# Mutations in a minibinder against the ribosomal silencing factor RsfS

The target was RsfS from Bacteroidota: MGKGRKESTGVTDSIVRGLLEKKGEKVALIDLRNIENRICDWFVISHAASTRLVDSLVWSVEDVVRRETGVKPCRIEGRENCIWVLLDYGDILVHIFQKPYREFYDLESLWADGRITFIDDNMEKKG

The starting binder was: MSREAAIAFARFLKILAERGMSEEKLKKIIESRIDKLESDEDARELAQQVAIFLPELADFLEEAIEKRRQ

A model of the two together, with the target as the first chain:
Amino acid sequence: MGKGRKESTGVTDSIVRGLLEKKGEKVALIDLRNIENRICDWFVISHAASTRLVDSLVWSVEDVVRRETGVKPCRIEGRENCIWVLLDYGDILVHIFQKPYREFYDLESLWADGRITFIDDNMEKKG
Amino acid sequence: MSREAAIAFARFLKILAERGMSEEKLKKIIESRIDKLESDEDARELAQQVAIFLPELADFLEEAIEKRRQ
Repeated sequence: MGKGRKESTGVTDSIVRGLLEKKGEKVALIDLRNIENRICDWFVISHAASTRLVDSLVWSVEDVVRRETGVKPCRIEGRENCIWVLLDYGDILVHIFQKPYREFYDLESLWADGRITFIDDNMEKKG
Repeated sequence: MSREAAIAFARFLKILAERGMSEEKLKKIIESRIDKLESDEDARELAQQVAIFLPELADFLEEAIEKRRQ
């Protein structure tokens, strides 16, 4: 039937695609759906070396997600300085950091009970 | 730690609180990051910004900063 849809969420896939298109580094997906009383279903985390590059990642994610899914974030926090930008897509919280702040806050360790998958830019470097 | 980074952390904590994270869990996250800062001045800045966004934690934040002197 016309219902042979993929099981992955289209918004999450589009977020990752937006990050990779502008060379977001060390893209991590934290699946929180197994955690009782979770604050959301997914964290998506990436970083860049500079605040200018963080800004381009934010722009790319918004653009790709809107074009592919029609969805826009219900809020964006931290865009004024791009040290740590949070895009709130409801069940998905996207965190785009300047690298030193990702390393300091280390959300991956704080939410280690989630299931973490890395979709790293290293796949592009094999070519 | 820049003030902007402390504000970003405080905003994130506020979002966690809005989404129902317990005060106990918030305190553990805050303590772990305050303990990680080498500079007393950076730790005070972080605590100040968190207290602005989550004023109900003000006493806890004072205690956490005082513990660093031990």

All structures and binding changes described here were computed, and none was observed in an experiment.

## D40V

The first step replaced D40, in the binder's third helix, which had no lasting contact with the target. Taken alone, the variant was predicted to bind about as tightly as the starting design, which remained the working design. Valine also stayed clear of the target, probably making the lost charge unimportant.

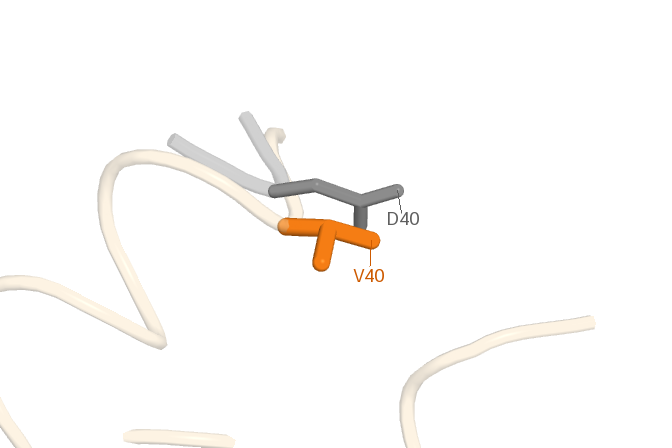
D40V, with no target residue near enough to draw; close-ups show old side chains in gray, new ones in orange and target residues in blue. These views use one predicted model apiece and draw its polar contacts as dashes; some don't hold up in repeat predictions, and the text doesn't count them.

## A8P

A8, in the binder's first helix, rested against target W84. Versus the working design, A8P bound about equally well in the model and was not kept. Proline preserved the contact, and its compact ring was apparently tolerated despite its tendency to disturb helices.

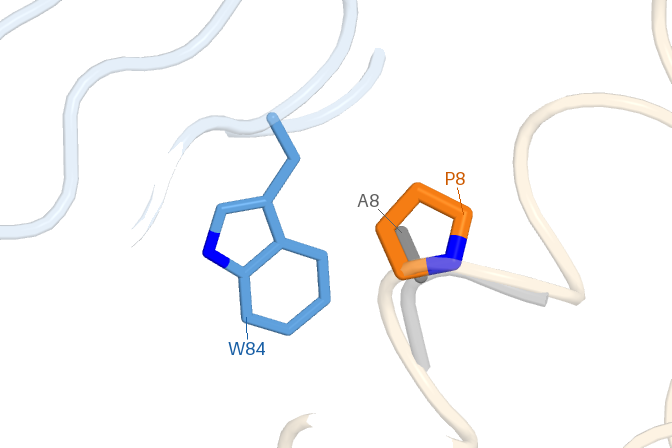
A8P beside target W84.

## R19Q

Binder R19, late in the first helix, formed a salt bridge with target D88 and hydrogen bonds to the backbone of I39 and G90. It also leaned on I39 and lay near the like-charged R75. Against the working design, R19Q lost heavily on predicted affinity. Glutamine only grazed the site, and binder E4 and R11 lost contacts with target N81 and E77, respectively. A shorter, neutral side chain probably could not replace arginine's polar network.

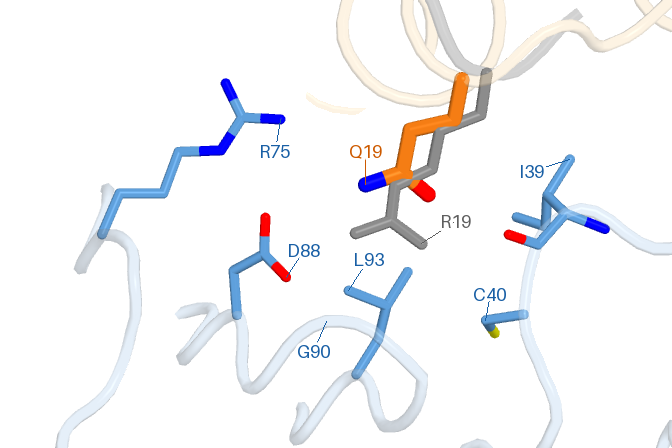
R19Q with target I39, R75, D88 and G90.

## F12V

Binder F12, midway along the first helix, sat among target F43, W84, L86, H95, L107 and W111. Taken alone, F12V was expected to bind far less tightly than the working design. Valine reached only W84, and polar contacts with target E77 and E103 disappeared. It likely left this largely hydrophobic pocket underfilled, which small packing gains elsewhere did not offset.

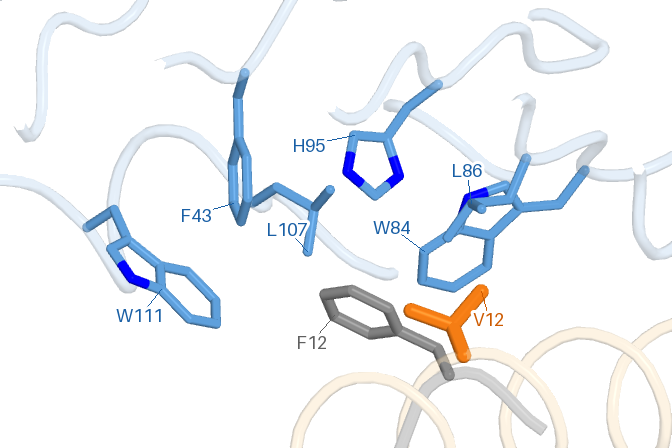
F12V amid target F43, W84, L86, H95, L107 and W111.

## R19F

This step put an aromatic ring in place of the binder arginine that bonded to target D88, I39 and G90. Versus the working design, R19F bound far worse in the model. The variant could not be placed reliably, leaving its contacts unknown, but phenylalanine offers neither the charge nor the hydrogen-bond donors that this site appeared to need.

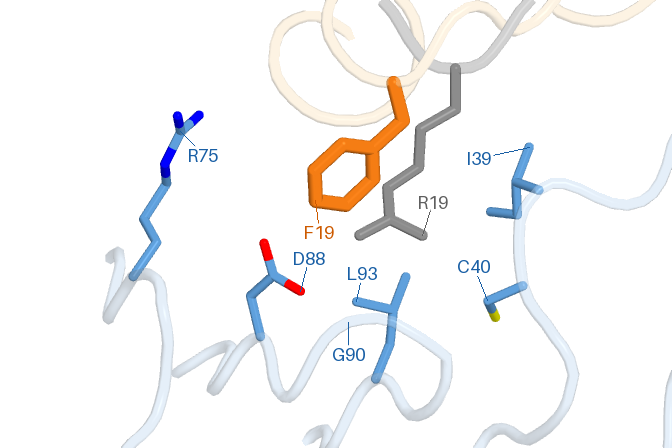
R19F near target I39, D88 and G90.

## K36F

K36, in the binder's second helix, lay against target F104 and hydrogen-bonded to the backbone of E103 and F104. Against the working design, K36F lost on predicted affinity. Phenylalanine merely brushed F104 and made neither bond. Lysine probably fitted better because it combines a flexible hydrocarbon stem with a polar tip.

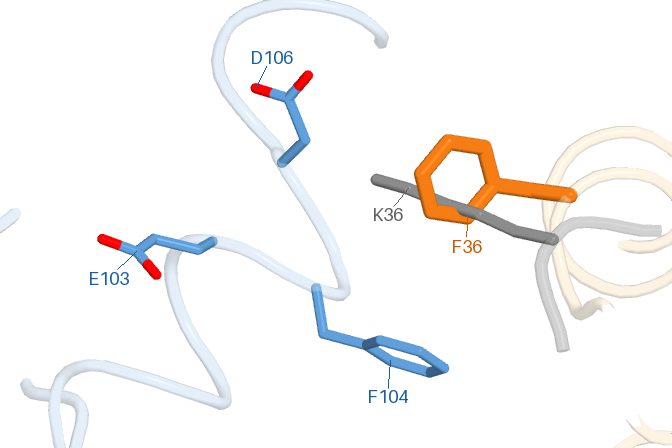
K36F beside target E103 and F104.

## S2K

S2, at the start of the binder's first helix, lightly touched target I83 and Y101. Taken alone, S2K was predicted to bind more tightly than the working design, and it took over that role. Lysine only skimmed Y101, while binder A5 lost a backbone hydrogen bond to target Y105. These contacts did not explain the gain.

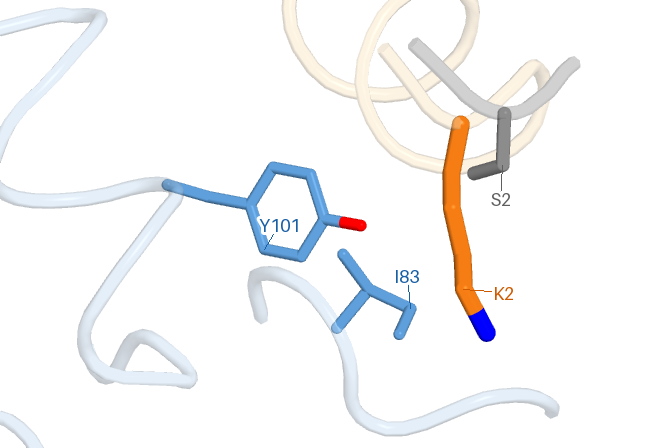
S2K near target I83 and Y101.

## M1G

In the new working design, the binder's terminal M1 rested on target Y101. Versus that design, M1G bound better in the model and was carried forward with S2K. Glycine made only glancing contact with target I83 and Y101. However, binder K2 gained a backbone hydrogen bond to Y101, while K36 lost its bond to target E103. Removing the side chain may have let the terminus settle more favorably.

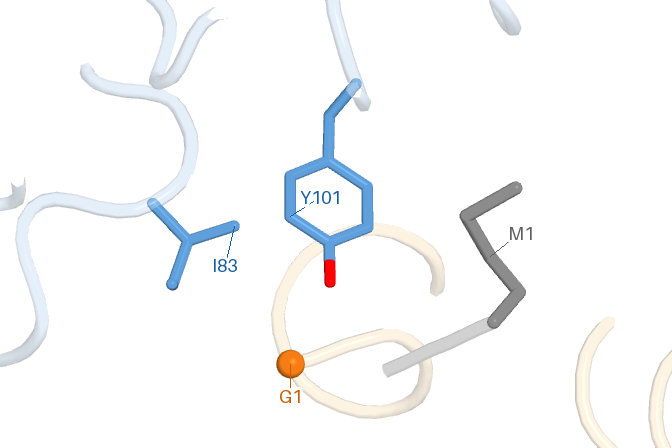
M1G near target I83 and Y101, with the old binder laid onto the new pose.

## M21E

M21, in the loop after the binder's first helix, contacted target I39. Against the working design, M21E roughly tied on predicted affinity and was set aside. Glutamate kept the contact, perhaps through its hydrocarbon stem, and binder I29 newly reached target L110.

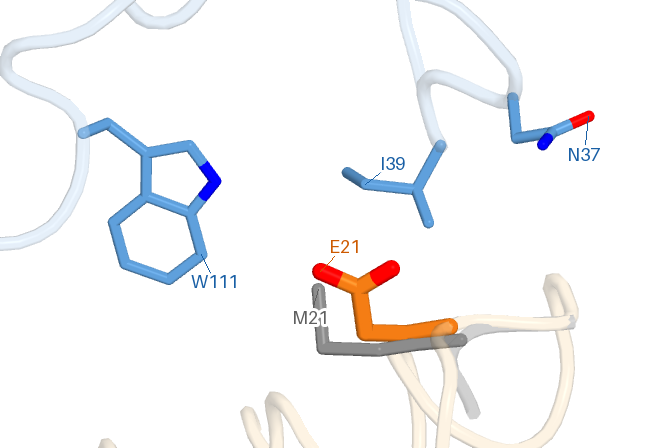
M21E with target N37, I39 and W111.

## R11Y

Binder R11, in the first helix, lay against target E77 and formed salt bridges with E77 and E80. Taken alone, R11Y was expected to bind about as tightly as the working design, and it was not adopted. Tyrosine kept the packing against E77 without the salt bridges, and binder F12 gained contact with target L93. The ion pairs may have contributed little, or packing may have compensated.

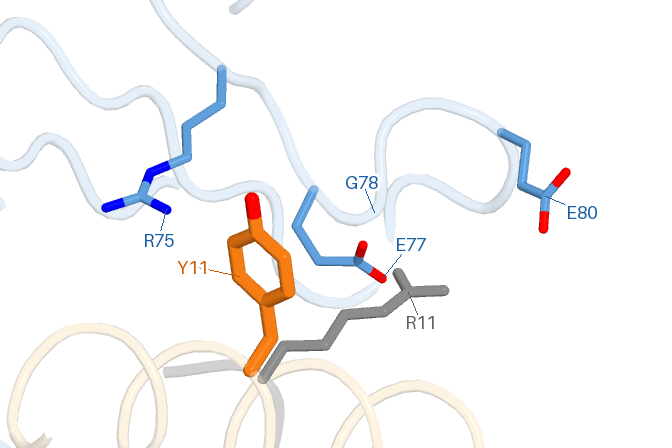
R11Y near target R75, E77 and E80.

## L16A

Binder L16, one helical turn beyond F12, touched target I39 and W111. Versus the working design, L16A bound about equally well in the model and was not retained. Alanine touched only I39, but binder M21 reached W111, and F12 exchanged target L107 for I39. Neighbors thus seemed able to compensate for a smaller side chain.

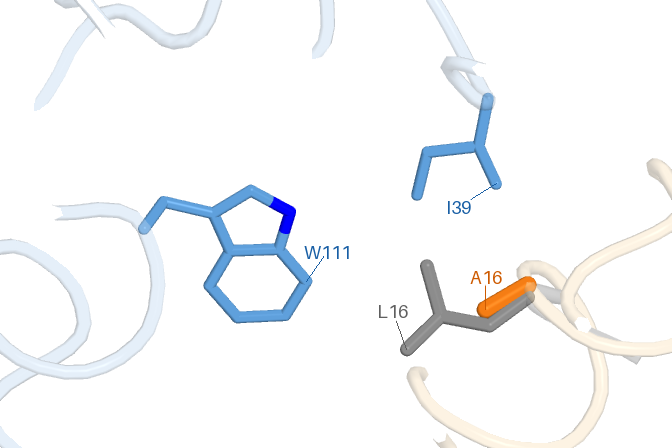
L16A beside target I39 and W111.

## K25R

K25, in the binder's second helix, had no persistent partner on the target. Against the working design, K25R roughly tied on predicted affinity and was left out. Arginine did add a salt bridge with target D113 and a hydrogen bond to the backbone of L110. The cost of shedding water and immobilizing a long side chain may have canceled the benefit.

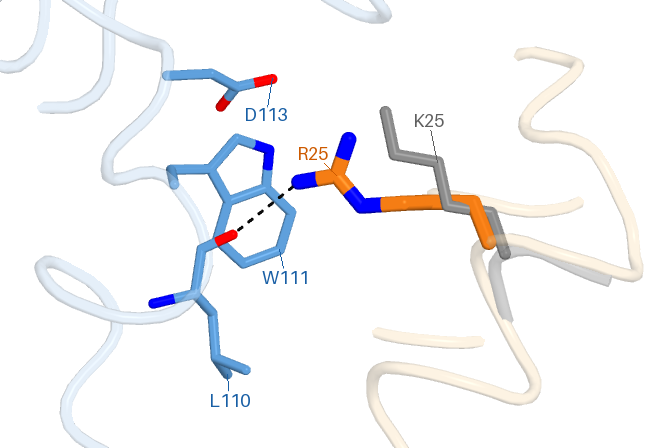
K25R with target L110, W111 and D113.

## L16F

This mutation enlarged the binder leucine that touched target I39 and W111. Taken alone, L16F was predicted to bind far less tightly than the working design. The ring kept those contacts and reached target F43 and H95, but binder F12 lost both, and K2 lost its bond to target Y101. Since alanine had been tolerated, the likely problem was crowding of F12 in its pocket.

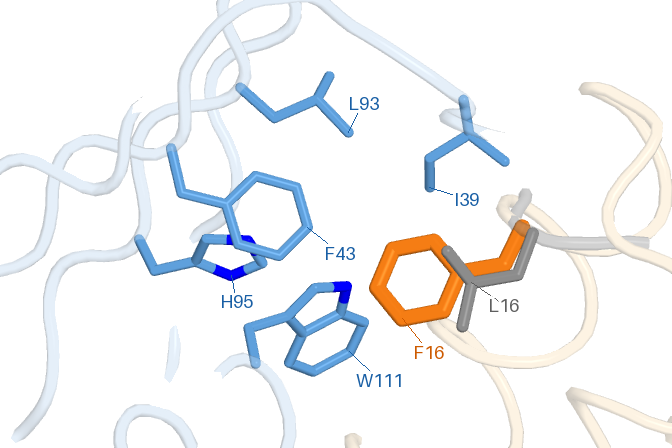
L16F among target I39, F43, H95 and W111.

## A8T

Threonine replaced the binder alanine lying against target W84. Versus the working design, A8T bound about equally well in the model and was not kept. It maintained the packing and added a hydrogen bond to the W84 backbone, while binder F12 reached target L93. Together with the proline result, this suggested that various compact residues fit here.

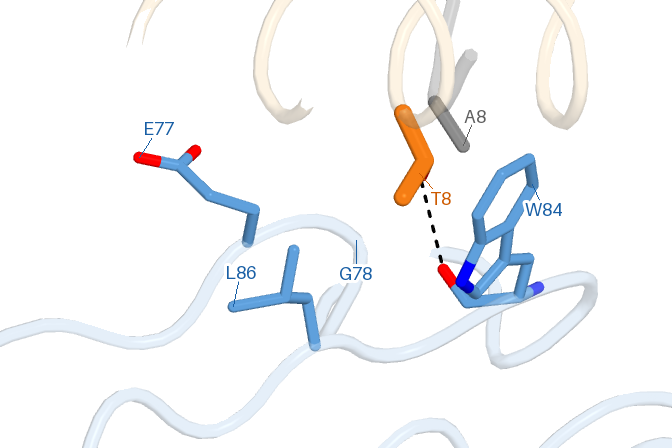
A8T near target E77, W84 and L86.

## R19V

Here valine replaced binder R19, the partner of target D88 and the I39 and G90 backbone. Against the working design, R19V lost heavily on predicted affinity. No trustworthy binding arrangement emerged. Valine was presumably too short and nonpolar to serve these partners.

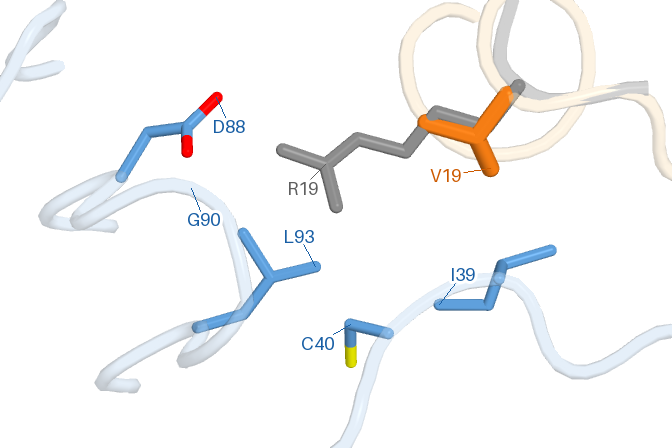
R19V near target I39, D88 and G90, with the variant laid onto the earlier design's pose.

## A6R

A6, in the binder's first helix, was in faint contact with target Y105. Taken alone, A6R was expected to bind about as tightly as the working design, which stayed unchanged. Arginine likewise only grazed Y105, suggesting a peripheral position, although binder K36 regained its bond to the target E103 backbone.

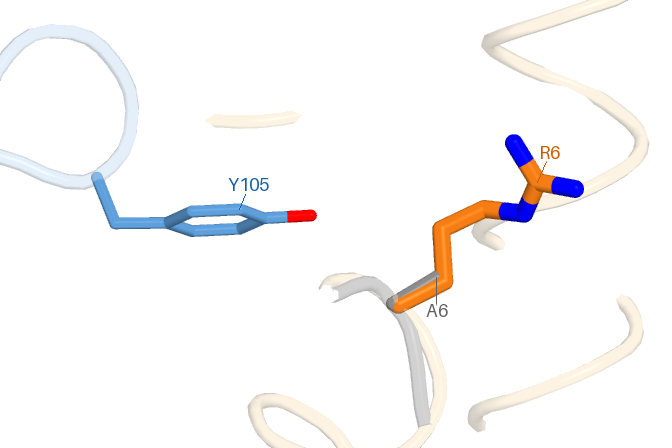
A6R beside target Y105.

## R19I

This step exchanged binder R19, with its polar bonds and its packing against target I39, for isoleucine. Versus the working design, R19I bound far worse in the model, and its placement was uncertain. With the glutamine, phenylalanine and valine results, this suggested that neither a neutral amide nor hydrophobic bulk could stand in for arginine's reach and charge.

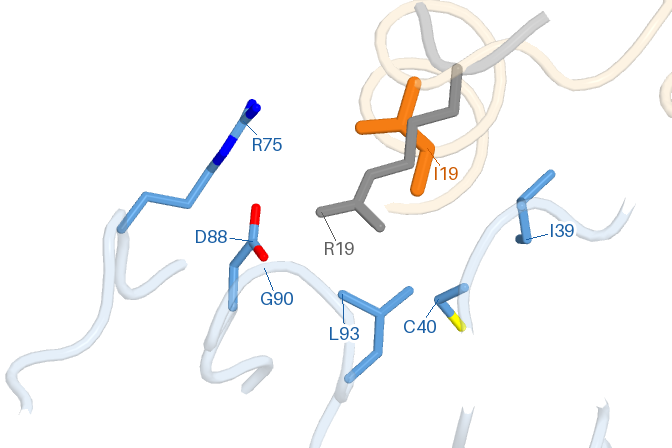
R19I near target I39, R75, D88 and G90.

## R33W

R33, in the binder's second helix, lay across target F104, Y105 and L110 and hydrogen-bonded to the Y105 backbone. Against the working design, R33W lost heavily on predicted affinity. Tryptophan still touched Y105 and L110 but gave up F104 and the hydrogen bond. Binder K36 and F12 also lost packing against target F104 and L107, respectively, though A5 reached Y105. The rigid ring probably disturbed the fit along this target helix.

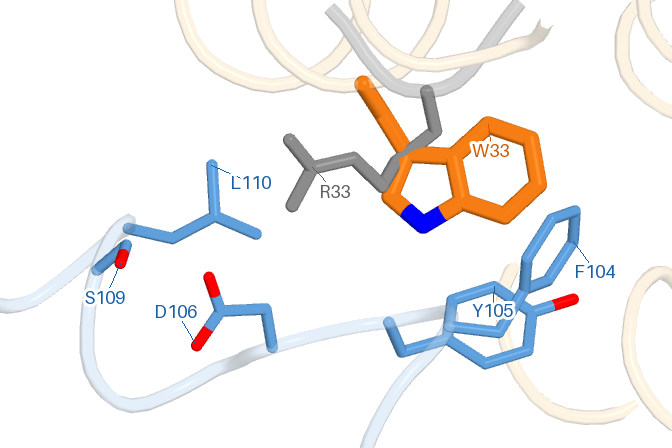
R33W with target F104, Y105 and L110.

## F9P

Binder F9, in the first helix, contacted target W84 and Y105. Taken alone, F9P was predicted to bind far less tightly than the working design. Proline still touched both, and binder A5 regained its bond to Y105, but K2, E4 and R11 lost interactions with target Y101, N81 and E77, respectively. Loss of aromatic surface, distortion of the helix, or both may have been responsible.

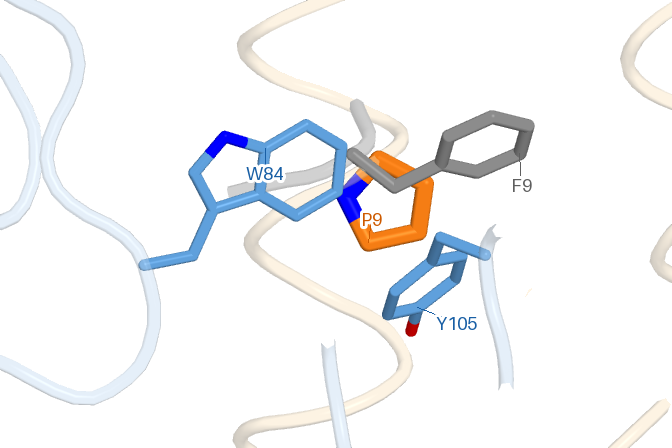
F9P beside target W84 and Y105.

## The resulting design

The best design carried M1G and S2K and was predicted to bind far better than the starting binder, with a confidently modelled interface.

Its sequence was: GKREAAIAFARFLKILAERGMSEEKLKKIIESRIDKLESDEDARELAQQVAIFLPELADFLEEAIEKRRQ

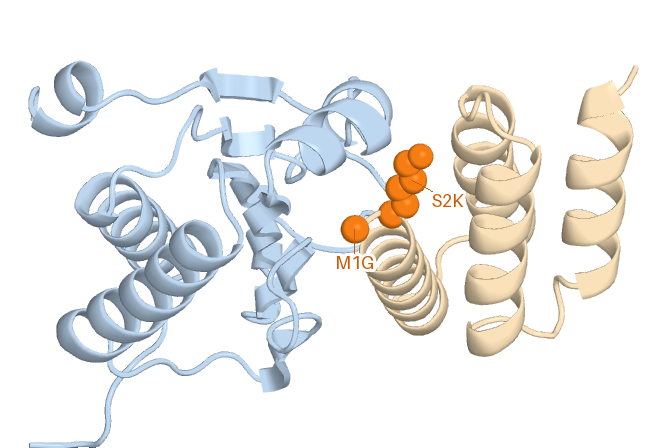
The final complex, with the target pale blue, the binder pale orange and side chains differing from the start as orange spheres.

## What the predictions favor against RsfS

The predictions favored a large aromatic residue at binder position 12, filling the target pocket around F43, W84 and W111, and phenylalanine over proline at 9, against target W84 and Y105. Arginine at binder 19, linking target D88 with the I39 and G90 backbone, was strongly preferred to every replacement tried. At binder 33 and 36, the model favored long, flexible, basic side chains that could both lie along target F104 and Y105 and hydrogen-bond to the backbone there. Glycine and lysine were preferred at binder positions 1 and 2, near target Y101, although the reason was less clear.

Binder position 8 accepted compact residues, 16 accepted leucine or alanine, and the mutations at 6, 11, 21, 25 and 40 changed predicted binding little. The changes to avoid were shrinking F12, crowding it from position 16, removing R19, placing proline at 9, and putting aromatic rings at 33 or 36. Added contacts alone were a poor guide to predicted affinity, especially when they displaced existing ones.